User: The target is a DUF3237 domain-containing protein from Actinomycetes: MGIELLPLGTLTIVIDQHTVVGVTPAGKRIVGEALSCHWVGDRVNARQHGNMSHDWLMVHGDGSVSVDARLLLMTDDGAAITMTYRGKAAKPPAEGGVVFSTPVFETGDERYLWLNGIQAVAKGIREDKILTYEIYQLG

The starting binder is a nanobody (VHH): QVQLVESGGGVVQPGRSLRLSCAASGFTGIGIWMGWYRQAPGKQRELVASISSDTGRTNYADSVKGRFTISRDNSKNTMYLQMNSLKPEDTAVYYCARLSVTRGPRGEPTFYWGQGTQVTVSS

Modelled complex:
């Protein structure tokens, strides 16, 4: 039994300024805001709604990074979708680290209810302030 | 043909104002971000101001906060940079930039640049 990767589109995030919370008992906390988010694909086309998209990033003692992001998106046809993902990178994405994440989705809109029952994976790279994720549904 | 065309540059005395314009044409992709960069002689290009197409949220370099204002007029496909209280250190070539994403099964982000407009602040 194998796993298939079914394309689910591309998420482009323009990163805003970030707040360095500093070293805490859990690690070095950095909170970033998205200036823009666009998810473009065959089945979903959505953009950031409001200023409600954030990443609660943690830098670990070995230099690896965990991401913990929550995005609020609105489709071109007016459906609200949340996208939440946790992920890992062996080194900071700003230093060339590749991010692997596991997006999950929520929506109450009948046109997009299928999103509630899928599991996705994504691979992201950052160049300057632009973070680009290729997203795949597991099948 | 996609184009970004800057205008409004010139020579002004310190303390005066200029308004830069960036007219966009020929774009078929989704514009998600626009910004103004500047490059002074012997220095690296730096982001001065930006605006999100999604939220209208703006961002500014510390050196220009309170003096510069970025804005858009969607009906004219034009972005502006209002530059007040100009200082000699604002002397640079100013470039308009746009991030667009193609429609289709995968969105491909692409940066587009204008050719630049010179701003010189001197007595």

Where do they meet?

Model: All structures and binding effects here are predictions, not measurements. Numbering is sequential along each chain, not by an antibody scheme.

The site consists mostly of strands. In CDR1, binder I32 and W33 rest on target T12, V14 and H38. CDR2 hydrogen-bonds along target L35 to H38 and pairs with the acidic target D16 and E33. CDR3 reaches target V40, I130, T132, E134 and Y136. Each variant is compared with the template, the best binder so far.

User: Is D54G tolerated without loss of affinity?

Model: No, predicted affinity falls sharply. In CDR2, D54 hydrogen-bonds to target H38 and the C37 backbone, and lies against target S36 and R47. The variant cannot be placed reliably, suggesting that this template depends on the aspartate side chain.

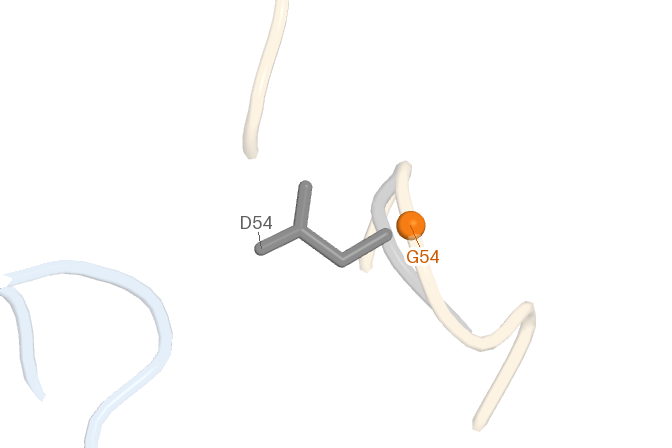
D54G, with the old binder overlaid on the new pose, the old side chain gray and the new residue orange; target residues, otherwise blue, are too distant to appear. Dashes in these pictures mark polar contacts in a single prediction; some don't hold up in repeat predictions, and the text doesn't count them.

User: I'm tempted to drop R57Q. Would I miss a better binder?

Model: No, drop it; predicted binding declines steeply. R57 in CDR2 forms salt bridges with target D16 and E33 and leans on target L35. Glutamine is shorter and uncharged, which may explain why no dependable pose emerges.

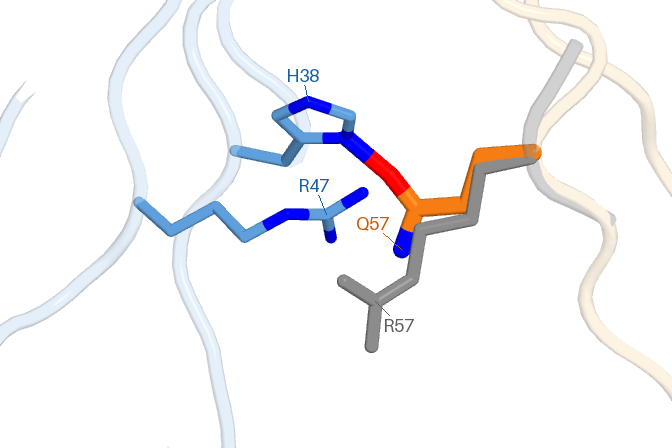
R57Q with target H38 and R47, the old binder overlaid on the new pose.

User: Should I expect S53G+V101L+R106G+G107A to boost binding?

Model: No, expect a large decline. In CDR3, V101 sits against target T12 and V40, and R106 bonds with target E134 and Y136. Binder S53 and G107 only graze the surface. The variant's placement is uncertain, and no single change can be blamed.

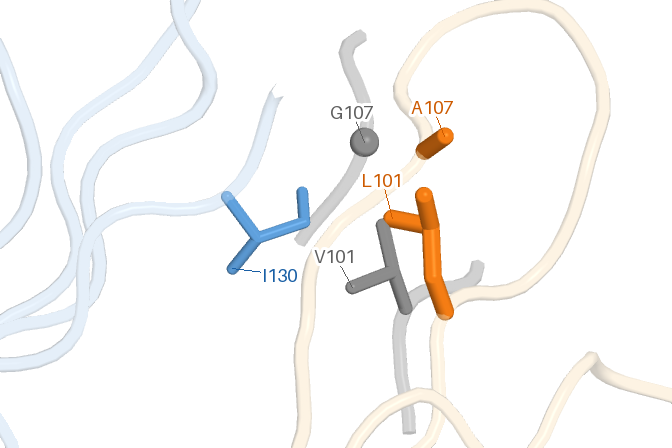
V101L and G107A with target I130, the old binder overlaid on the new pose.

User: Could W33V weaken the interaction?

Model: Unlikely; it is predicted to strengthen it. W33 in CDR1 contacts target V14, whereas valine contacts both V14 and L35. Binder I32 also gains target V14, and binder D54 gains target Q48. The smaller hydrophobic side chain may let the loops settle closer. This variant becomes the template.

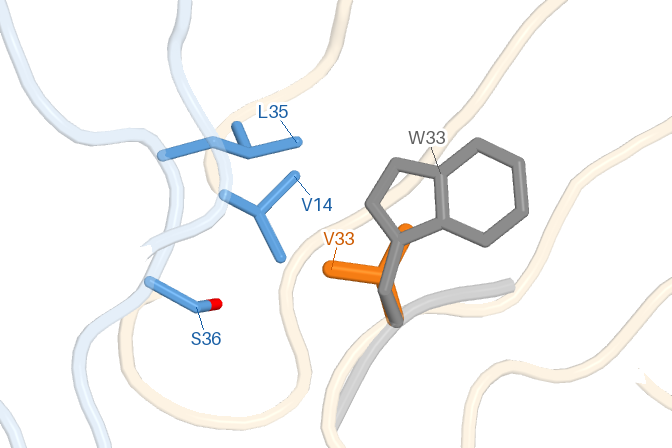
W33V with target V14, L35 and S36.

User: Does S52N reduce how well the binder holds on?

Model: Yes, the predicted hold is greatly reduced. S52 in CDR2 nestles against target L35, hydrogen-bonding to its backbone and to target S36. Asparagine gives no trustworthy pose; its amide may not reproduce those bonds in this loop.

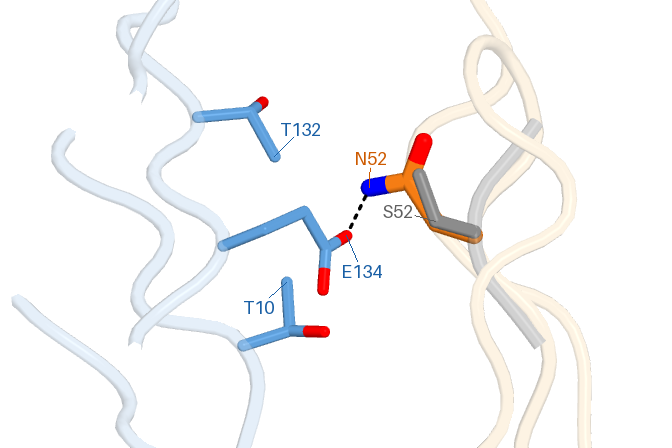
S52N with target T10, T132 and E134, the old binder overlaid on the new pose.

User: Does I30T+T55S+R106Y weaken the interaction?

Model: Yes, the computed interaction is far weaker. Binder I30 skims target H38 and V40, binder T55 rests on target G50, and binder R106 pairs with target E134. Tyrosine cannot keep that salt bridge, but with combined changes and no reliable pose, the cause stays open.

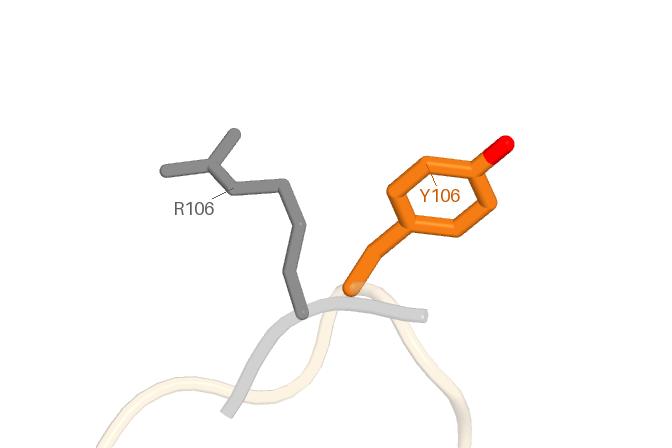
R106Y, the old binder overlaid on the new pose, with no target residue close enough to draw.

User: Is G107T tolerated without loss of affinity?

Model: No, much of the predicted affinity is lost. The backbone of G107 in CDR3 hydrogen-bonds to target T10, and threonine leaves the binding mode unresolved. A branched side chain may crowd this approach or resist a turn that glycine makes easily.

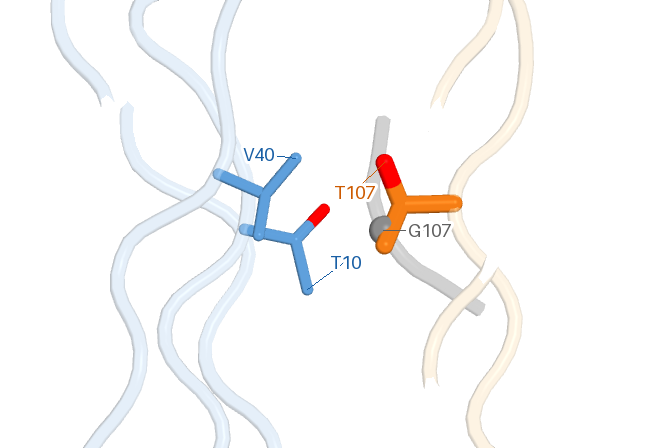
G107T with target T10 and V40.

User: Would skipping I30R+V33E+S50N+T102R mean missing a better binder?

Model: No, modelled binding drops heavily, with no credible pose. Binder I30, S50 and T102 make only glancing contacts, but binder V33 lies on target V14 and L35. A charge on that hydrophobic patch is plausibly costly, though this variant does not isolate it.

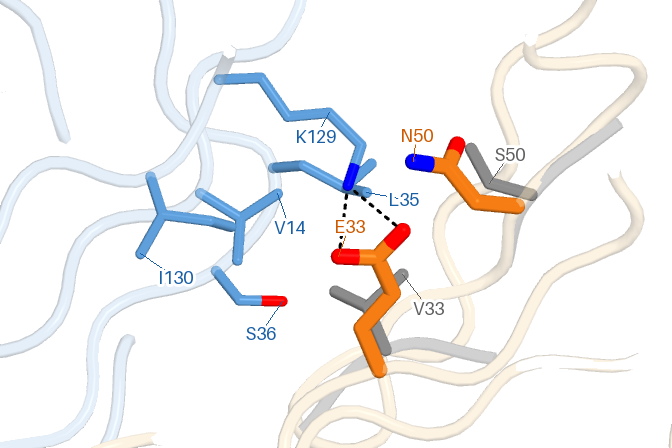
V33E and S50N with target V14, L35, S36, K129 and I130.

User: Should I expect a boost from G31V?

Model: No, expect a decline. G31 in CDR1 has no steady contact, and valine merely brushes target H38. Binder P109 gains target T12, but binder I32, D54 and V101 lose their packing against target V14, Q48 and T12, respectively. Valine seems to unsettle other contacts while adding little itself.

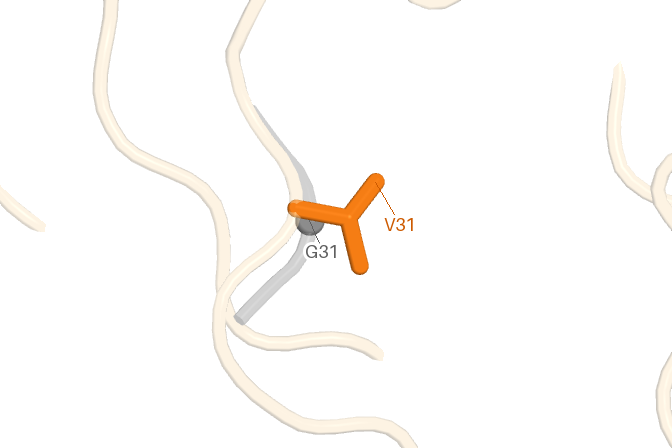
G31V, with no target residue close enough to draw.

User: Could I32V weaken the interaction?

Model: Yes, it is predicted to weaken it greatly. I32 in CDR1 fits against target T12, V14 and H38, and its backbone hydrogen-bonds to target S36. Valine gives no convincing pose; being one carbon smaller, it may fail to span that patch.

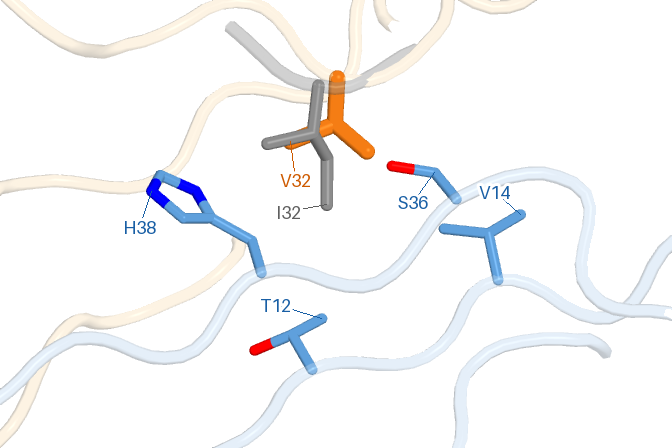
I32V with target T12, V14, S36 and H38.

User: Does P105A loosen the binder's hold?

Model: No, the predicted hold becomes firmer. P105 in CDR3 only skirts target G9 and V40 to D42, whereas the alanine backbone hydrogen-bonds to target D42. Removing the proline ring frees a backbone NH and relaxes the loop, which may allow this bond.

Binder T55 and P109 gain packing on target Q48 and T12, respectively. Binder I32 loses target V14, and binder I32 and S52 lose their bonds to target S36. This variant is the new template.

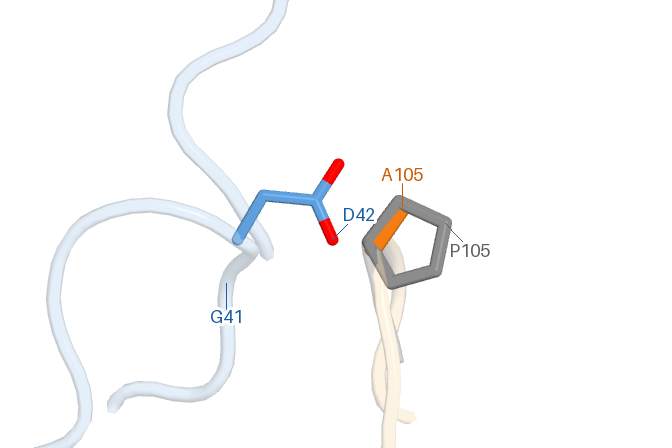
P105A with target G41 and D42.

User: Does R106L+P109V+F111L weaken the interaction?

Model: No, the modelled interaction tightens. In this template, binder R106 only grazes the target, while leucine settles against target P7, G9, E134 and Y136. Binder V109 keeps proline's contact with target T12 and adds T132, but binder L111 gives up phenylalanine's contact with target I130.

Elsewhere, binder I32 and S52 regain their bonds to target S36 and binder I30 meets target V40, while binder D54, T55 and V101 lose some contact. Better CDR3 packing is a plausible reason for the gain, though the credit cannot be divided. All three changes enter the template.

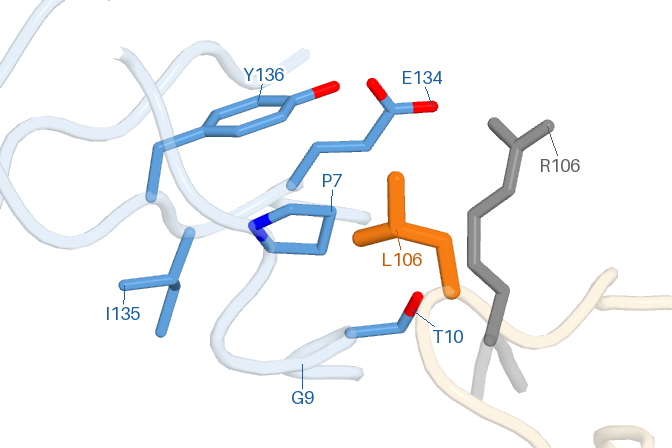
R106L with target P7, G9, T10, E134, I135 and Y136.

User: Is G31L+S52D+D54G+E108K tolerated without loss of affinity?

Model: Yes, and predicted affinity even improves, so this becomes the template. Binder D52 keeps serine's bond to target S36 but loses target L35. Binder G54 gives up aspartate's bonds to target C37, H38 and R47. Binder L31 touches only lightly, and position 108 has no steady contact either way. Binder R57 trades bonds with target E33 and N51 for one with the A34 backbone, and binder I32 loses its bond to target S36.

These contacts do not explain the gain. D54G alone is strongly unfavorable in the starting binder, so context matters. Perhaps D52 replaces the loop's lost negative charge.

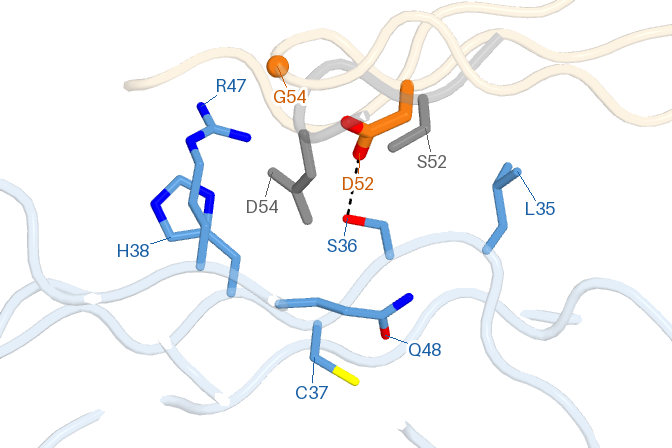
D54G and S52D with target L35, S36, C37, H38, R47 and Q48.

User: I'm tempted to leave out S50M+D52K+T102R. Would I miss a better binder?

Model: No, expected binding is far poorer, with no settled pose. Binder S50 and T102 scarcely reach the target, while binder D52 hydrogen-bonds to target S36. Lysine there adds length and reverses the charge near target R47, a possible cause that cannot be separated from the other changes.

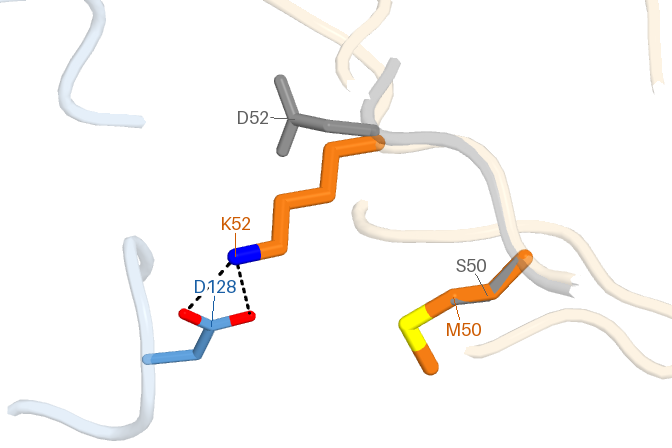
D52K and S50M with target D128, the old binder overlaid on the new pose.

User: Should I expect S53G+L106R+K108E+L111F to boost binding?

Model: No, expect a steep decline. Binder G53 loses serine's hydrogen bond to target R47, and binder R106 keeps only target P7 from leucine's patch. Binder position 108 still has no steady contact. Binder R57 leaves target D16 and A34 to bond with target G50 and N51. Binder F111 regains target I130 and binder D52 gains a salt bridge with target R47, but these apparently do not compensate.

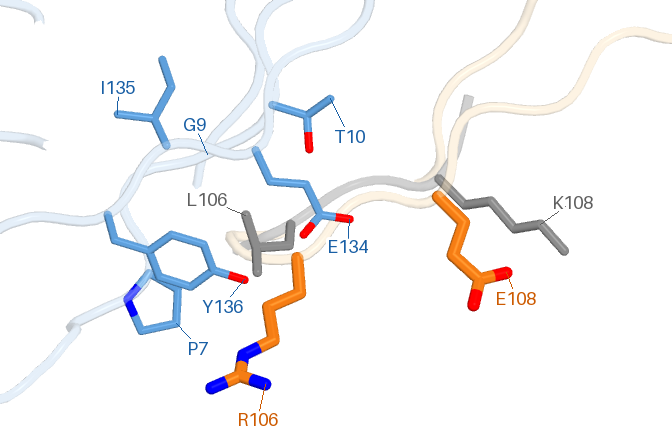
L106R and K108E with target P7, G9, T10, E134, I135 and Y136.

User: Could I30R+S53Q+V101E+A105Y weaken the interaction?

Model: Yes, a severe weakening is predicted, with no reliable placement. Binder I30 and V101 both press on target V40, binder S53 bonds to target R47, and the backbone of binder A105 bonds to target G9 and D42. Charges around a hydrophobic valine or bulk in a close-fitting loop could each contribute.

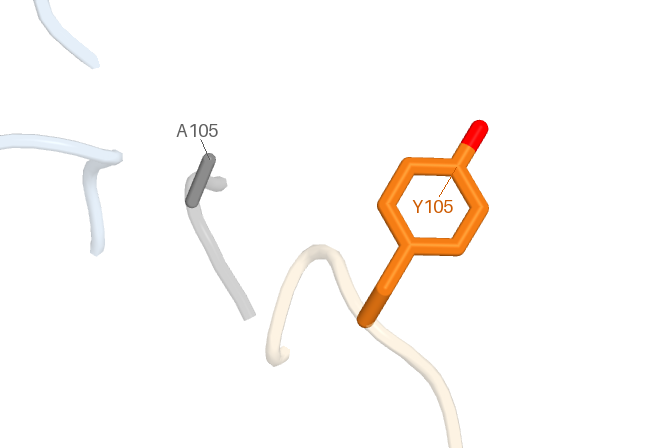
A105Y, the old binder overlaid on the new pose, with no target residue close enough to draw.

User: Does S53A reduce the binder's hold?

Model: No, the predicted hold is about the same, and the template stays. Alanine loses this CDR2 serine's hydrogen bond to target R47, while binder R57 gains one to target N51. The serine's bond seems dispensable or readily offset.

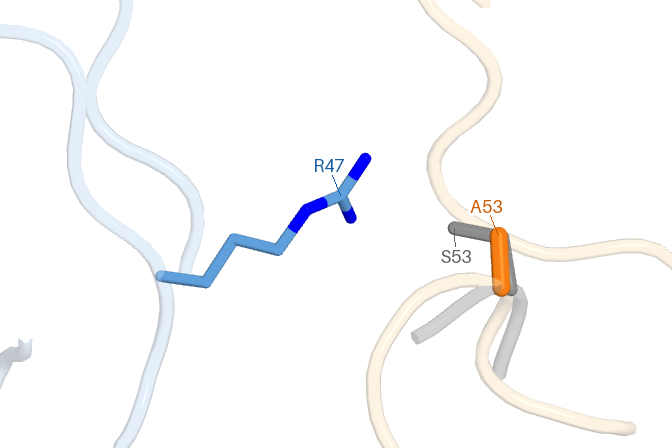
S53A with target R47.

User: Which design comes out best, and what does this target want from a binder?

Model: The best carries G31L+W33V+S52D+D54G+P105A+R106L+E108K+P109V+F111L. It has a confidently modelled interface and is predicted to bind far better than the starting nanobody: QVQLVESGGGVVQPGRSLRLSCAASGFTGILIVMGWYRQAPGKQRELVASIDSGTGRTNYADSVKGRFTISRDNSKNTMYLQMNSLKPEDTAVYYCARLSVTRGALGKVTLYWGQGTQVTVSS

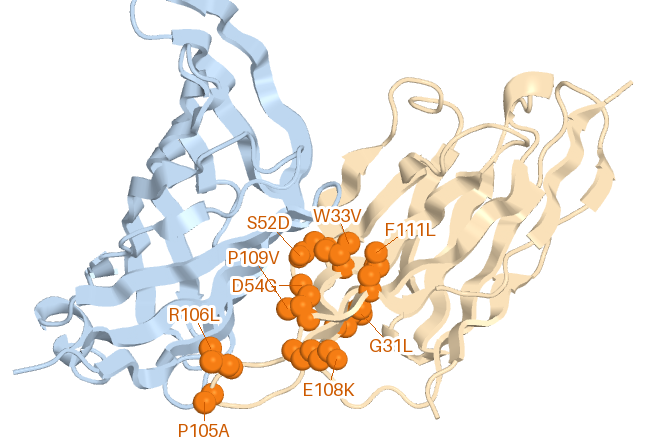
The final complex, with the target pale blue, the binder pale orange and side chains that differ from the start as orange spheres.

In CDR1, the predictions favor aliphatic side chains: isoleucine at 32 against target T12 and H38, and a compact valine at 33 against target V14. In CDR2, they favor arginine at 57 facing target D16, alongside binder N59, and a short hydrogen-bonding residue at 52 for target S36. Positions 52 and 54 appear best chosen together, as serine with aspartate or aspartate with glycine.

In CDR3, they favor alanine at 105 and glycine at 107, whose backbones bond to target G9, T10 and D42. Leucine at 106 covers the patch around target P7 and Y136, and valine at 109 covers target T12 and T132, though their support comes from combined changes.

The predictions disfavor valine at binder 31 or 32, asparagine at 52, glutamine at 57 and threonine at 107. Less certainly, they argue against lysine at 52 and against charges at 30, 33 and 101, which face the target's hydrophobic V14 and V40.